Biochemist: The target is bacterial small ribosomal subunit protein bS18: MNKMPTTPRKEAPRGRAKSRTECKVCEHDLMLTYKQPDELKRYMNKLGKILPRRASRLCAKHQRQLSREVKRARKMALLPYEVEP

The starting nanobody, numbered sequentially, is: QVQLQESGGGLVQAGGSLRLSCAKSGRLSSNYSMGWFRQAPGKEREFVAAINWSTGRTNYADSVKGRFTILRDKGMNTAYLQMNSLEPEDTAVYYCAAPELLYGRVPTEIFWGQGTQVTVSS

Predicted structure:
């Protein structure tokens, strides 16, 4: 289901809401959990950083969930912390 | 190649103690943690304890707080799990984990040891 407004989106700052069809977690009812770190790695770059929404293609809700679960996984030694280039 | 080698498991009576070791070899970075998980028969693997390698900050599962202590020795690239006041419910295969960025950038990997059995008899 597309939850975007019917009018064209305004030119807005980064972080505009994504439609459910665009957000893979919404579209496929995927689970973002620290218990499945391999799934979380899909949304991290080569330096161990969490991808921004533009790159992750997640809606705001699932981007917040991603951030929380990655940080949990780091504390539990399931994912690495970030490194400098 | 990063490799993890667990040791120190065994059979112990309830109330007893064991110390597990996890030695990490291969390429290392400073921005990782080492942790312990355990899996009893018929159960999901569960988190036990982890330590941030650079800061020494620790995290514990509620079920082991006050009884288990995780320690690190940077010179030996080894993490330890001191397990005191062991209970039969602590019986499980204990696994060491170390997530690592190979070559500092690519790829992100999670490394697991082969596991060591801990059996606590009543």

Structural biologist: None of these binders has been made or tested; structures and binding effects alike are predictions.

Biochemist: The first step puts leucine in place of the binder's Ile110, a CDR3 residue touching target Pro37 and Leu78. What happens?

Structural biologist: The modelled interaction gets stronger, and this becomes the reference, the design to beat. Leucine keeps only the Leu78 contact, so its shape may suit that greasy neighbor better.

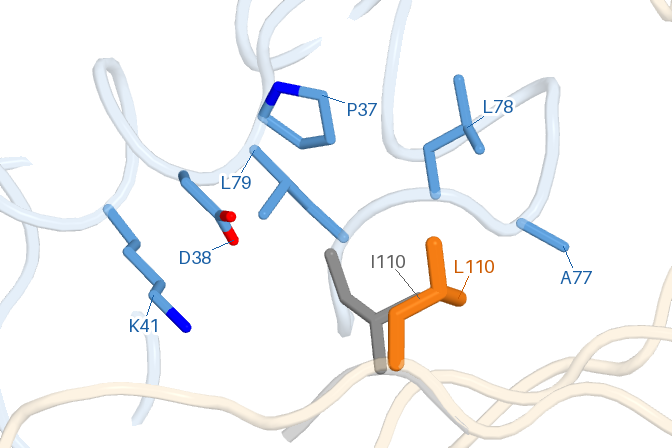
Leucine (orange) in place of Ile110 (gray), with target residues including Pro37 and Leu78 in blue. Each close-up shows one of several predicted models, with close polar atoms joined by dashes; the text follows the consensus of the predictions, so the two can differ.

Biochemist: What about glutamate in place of Ala50 and tryptophan in place of Asn59? These CDR2 residues meet target Met76 and Lys75, respectively.

Structural biologist: Predicted affinity falls sharply, and no reliable complex emerges. Charge beside methionine or tryptophan's bulk could be responsible.

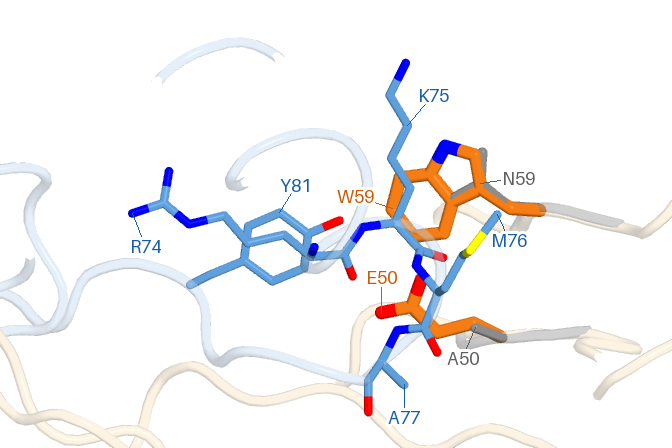
Glutamate 50 and tryptophan 59, overlaid on the earlier pose near target Lys75 and Met76.

Biochemist: And aspartate in place of Gly35, in CDR1, which grazes target Ala77?

Structural biologist: That is expected to hurt badly. The binder finds no convincing position, perhaps because there is no room for a side chain.

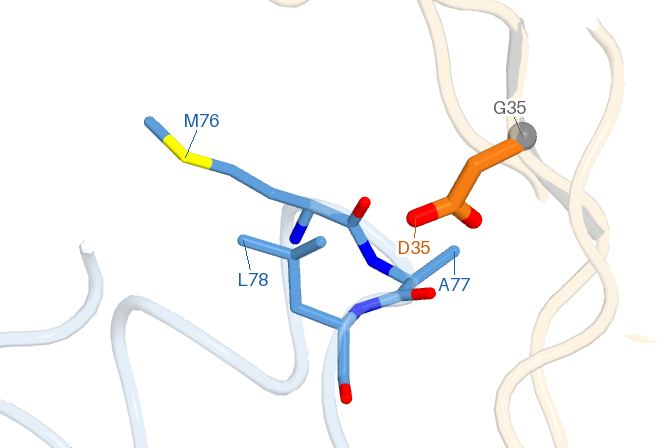
Aspartate 35, overlaid on the earlier pose near target Met76, Ala77 and Leu78.

Biochemist: Next come isoleucine in place of Pro99 and isoleucine in place of Leu110. The CDR3 proline lies along target Ala77 through Pro80, the leucine against Leu78.

Structural biologist: The modelled interaction gets weaker. The binder shifts: Ile99 keeps only Leu78, while Ile110 meets target Pro37, Asp38 and Lys41. Proline's ring may be what fits this stretch, though both substitutions could contribute.

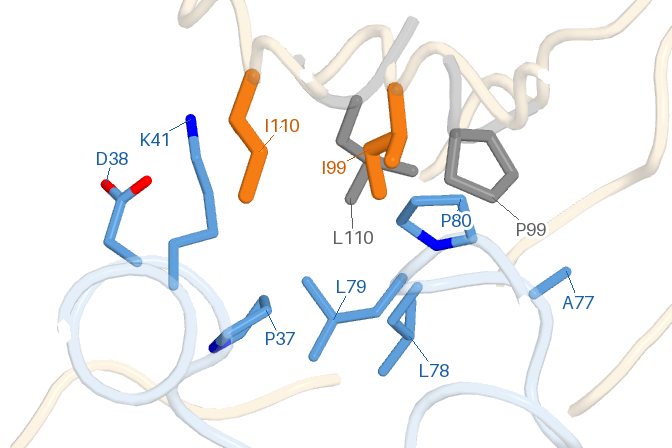
Isoleucines 99 and 110 near target Pro37, Lys41 and Ala77 through Pro80.

Biochemist: How does tyrosine in place of Ser33 fare? This CDR1 serine brushes target Arg74, Ala77 and Tyr81.

Structural biologist: Predicted affinity drops steeply, with no dependable binding arrangement. The ring probably overfills the space.

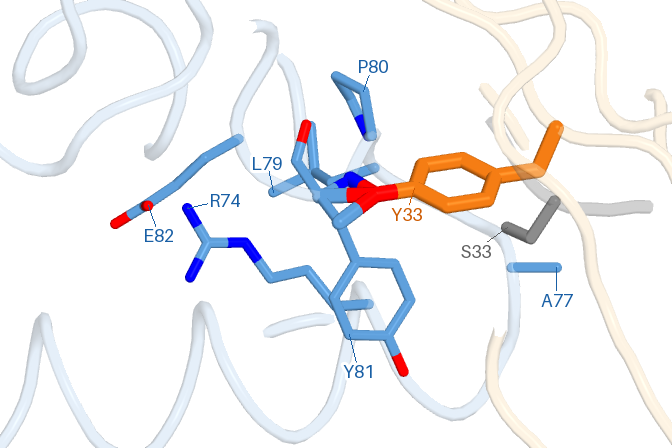
Tyrosine 33 near target Arg74, Ala77 and Tyr81.

Biochemist: Take proline in place of Val106, which skims target Met44 through Lys46, with valine in place of Leu110, Leu78's partner.

Structural biologist: The modelled interaction probably gets weaker. Pro106 makes no lasting contact. Val110 still reaches Leu78, but the binder's Pro99 loses it, perhaps because CDR3 sits differently.

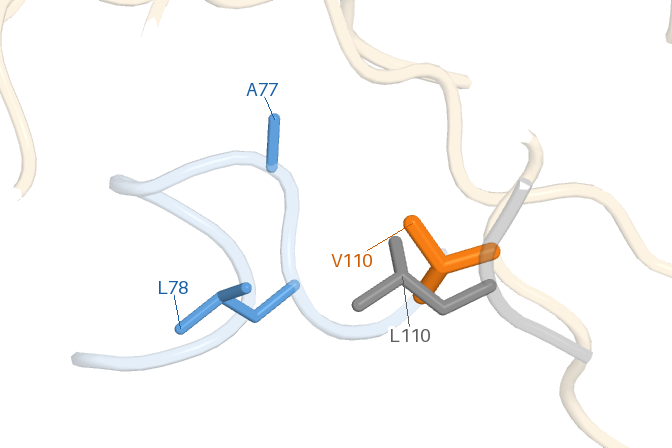
Valine 110 near target Ala77 and Leu78.

Biochemist: Suppose we have serine in place of Ala50, against target Met76, and glutamate in place of CDR3's Arg105, at the fringe of target Lys46?

Structural biologist: Predicted affinity is about unchanged, so the reference stays. Ser50 keeps Met76 and hydrogen-bonds to Lys75's backbone, while the binder's Asn59 loses Lys75, possibly an even trade. Glu105 finds no regular partner.

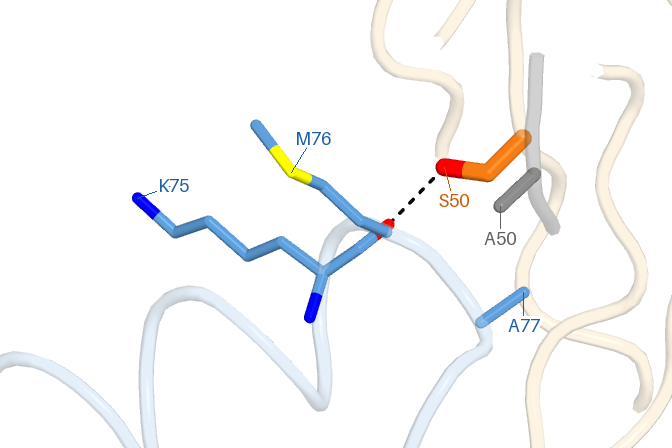
Serine 50 near target Lys75 and Met76.

Biochemist: What of isoleucine in place of Ser33, lightly touching target Arg74, Ala77 and Tyr81?

Structural biologist: It is expected to hurt greatly, leaving no credible complex. Taken with tyrosine, this suggests the site needs something small.

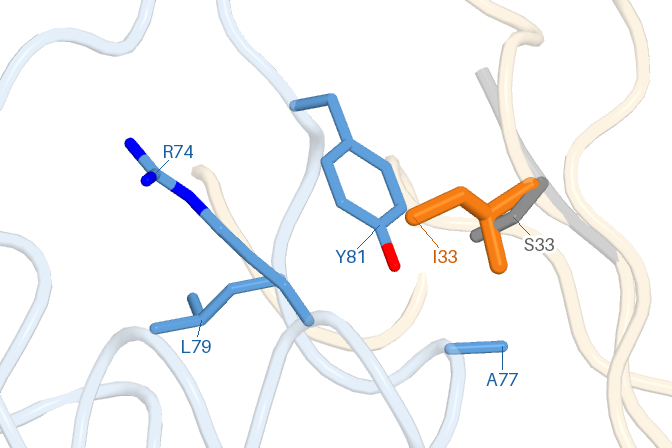
Isoleucine 33, overlaid on the earlier pose near target Arg74, Ala77 and Tyr81.

Biochemist: Consider glutamate in place of Gly35, beside target Ala77, and valine in place of Leu101, which rests on target Leu47, Gly48, Pro80 and Val83.

Structural biologist: The modelled interaction gets much weaker, and the binder's placement is uncertain. Crowding at 35 could suffice, so valine's own effect is unknown.

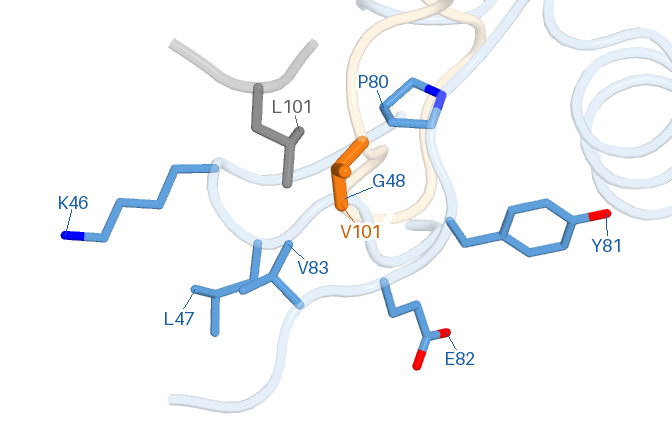
Valine 101, overlaid on the earlier pose near target Leu47, Gly48, Pro80 and Val83.

Biochemist: Now arginine in place of Asn52, a CDR2 residue against target Tyr81, and aspartate in place of Val106, just short of target Met44 through Lys46?

Structural biologist: Predicted affinity rises, and both enter the reference. Arg52 retains Tyr81 and forms a salt bridge with target Glu84, while Asp106 contacts target Lys41. Complementary charges plausibly help, but neither substitution can take sole credit.

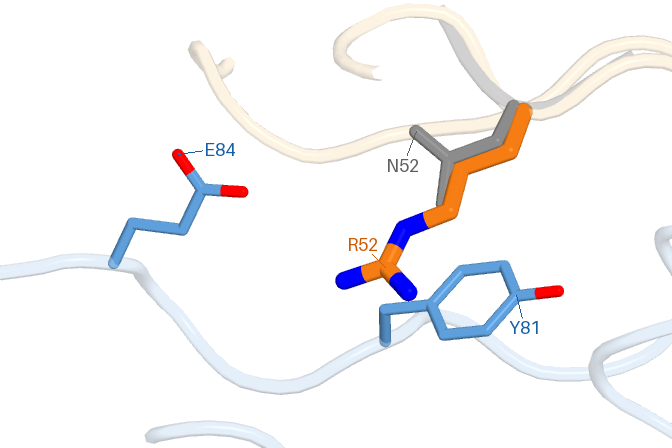
Arginine 52 near target Tyr81 and Glu84.

Biochemist: Then there is tryptophan in place of Thr108, with isoleucine in place of Leu110, next to target Leu78. The threonine touches target Pro80, and its backbone hydrogen-bonds to target Lys41.

Structural biologist: The pair is expected to hurt. Trp108 keeps both interactions and adds packing against Lys41, Met44 and Leu79; Ile110 holds Leu78. Isoleucine was already less favorable there, so tryptophan may not be to blame.

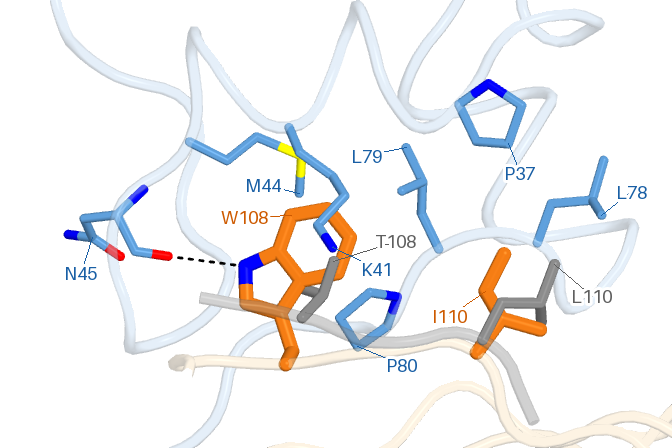
Tryptophan 108 and isoleucine 110 near target Lys41, Met44 and Leu78 through Pro80.

Biochemist: How about valine in place of Pro99, along target Ala77 through Pro80, and isoleucine in place of Leu110, against Leu78?

Structural biologist: Predicted affinity falls. The binder moves, Val99 retains only Leu78, and Ile110 hardly reaches it. Proline may help fix the orientation, though isoleucine again clouds the comparison.

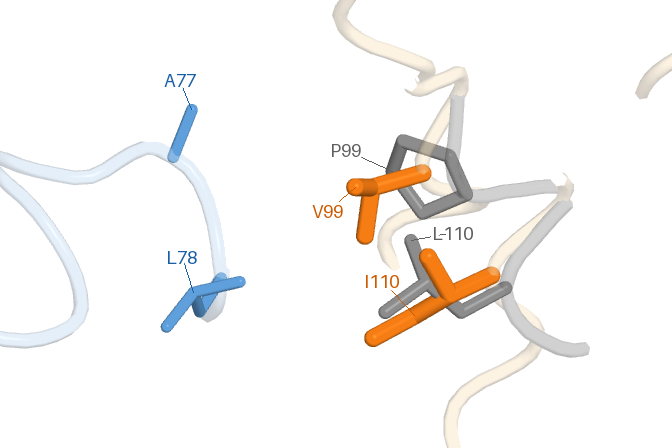
Valine 99 and isoleucine 110 near target Ala77 and Leu78, with the old binder overlaid on the new pose.

Biochemist: And arginine in place of Thr108, which meets target Lys41 and Pro80, plus threonine in place of Leu110, on target Leu78?

Structural biologist: The modelled interaction gets far weaker, with no trustworthy arrangement. Lys41 might repel arginine, and polar threonine may suit Leu78 poorly.

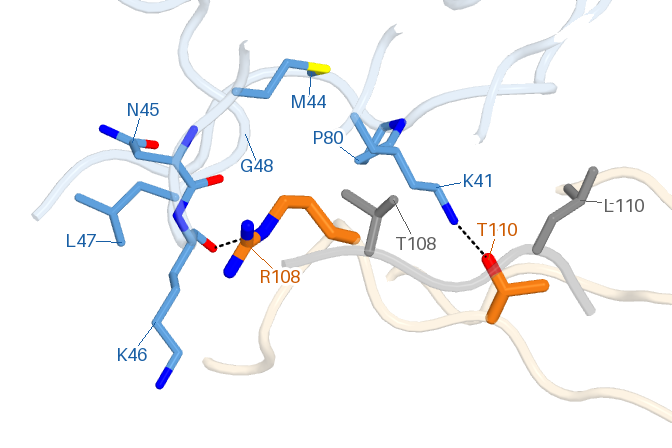
Arginine 108 and threonine 110, with target Lys41, Met44 and Pro80 shown.

Biochemist: What does glutamate in place of Asp106, the neighbor of target Lys41, do?

Structural biologist: Predicted affinity goes down. Glutamate holds no consistent contact despite carrying the same charge, so aspartate's shorter length seems to matter.

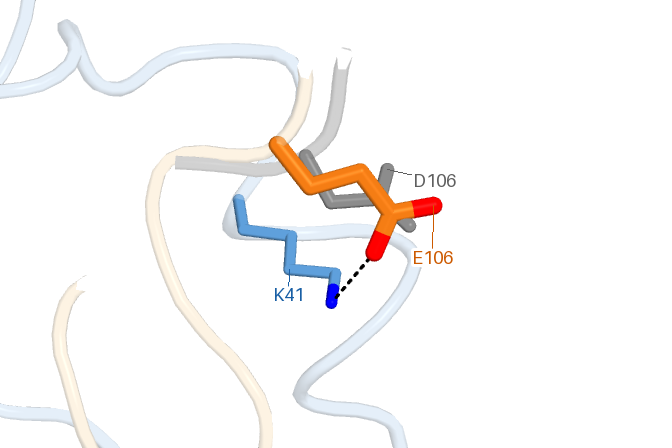
Glutamate 106 with target Lys41.

Biochemist: This step has tyrosine in place of Asn31, a CDR1 residue against target Tyr81 and Glu82, and isoleucine in place of Thr108, by target Lys41 and Pro80.

Structural biologist: Together they are expected to help, and they join the reference. Ile108 keeps the backbone hydrogen bond and nestles against Lys41, Met44 and Pro80, while the binder's Pro107 gains target Lys46. Tyr31 has no stable contact. Added hydrophobic packing is a plausible reason, though the substitutions aren't separated.

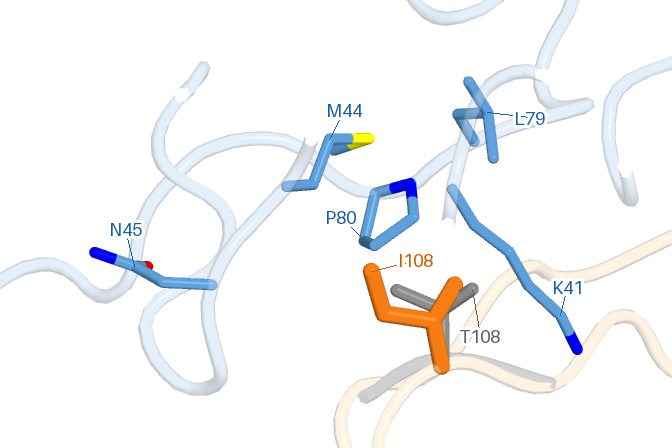
Isoleucine 108 near target Lys41, Met44 and Pro80.

Biochemist: What follows from lysine in place of Gly35, at the edge of target Ala77?

Structural biologist: Predicted affinity plunges, and no clear complex forms. Either charge fares poorly here, suggesting too little space or the cost of burying a charge.

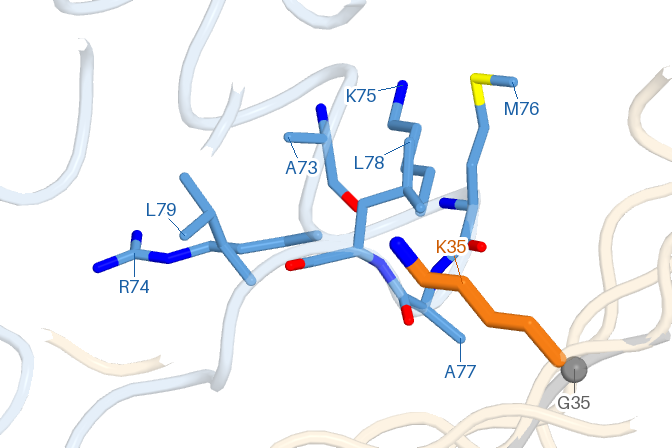
Lysine 35, overlaid on the earlier pose near target Met76, Ala77 and Leu78.

Biochemist: And leucine in place of Ser29, a CDR1 residue without persistent target contact?

Structural biologist: It is expected to hurt severely, leaving the binding position unresolved. The contacts don't explain why.

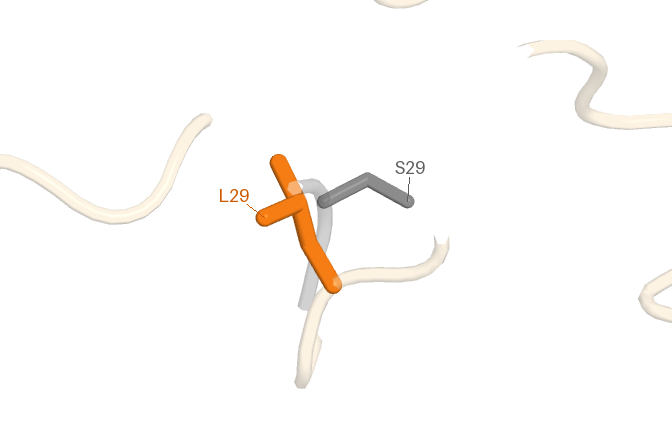
Leucine 29, overlaid on the earlier pose, with no target residue close enough to draw.

Biochemist: Which design comes out best?

Structural biologist: The one carrying Tyr31, Arg52, Asp106, Ile108 and Leu110. Its predicted affinity is far above the start's, with moderate confidence in the interface. Its sequence is: QVQLQESGGGLVQAGGSLRLSCAKSGRLSSYYSMGWFRQAPGKEREFVAAIRWSTGRTNYADSVKGRFTILRDKGMNTAYLQMNSLEPEDTAVYYCAAPELLYGRDPIELFWGQGTQVTVSS

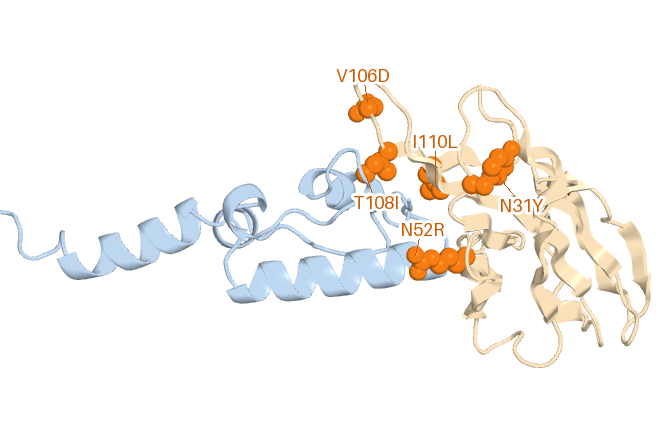
The final complex, with the target pale blue, the binder pale orange and the changed side chains as orange spheres.

Biochemist: So what does this target want from a binder?

Structural biologist: The predictions favor hydrophobic cover for target Met76 through Pro80. On the binder, that means proline at 99, leucine at 110 and a small residue at 50, with framework Phe37, Phe47 and Trp112 alongside. Leu101 covers target Leu47, Gly48 and Pro80, and a nonpolar Ile108 suits target Lys41 and Met44.

Around that core, they favor arginine at 52, joining the binder's Ser54 at target Glu84, and aspartate over glutamate at 106, although its Lys41 contact doesn't persist in the final model. They argue against bulk at 33, charged side chains at 35, leucine at 29 and branching next to the backbone at 99 or 110.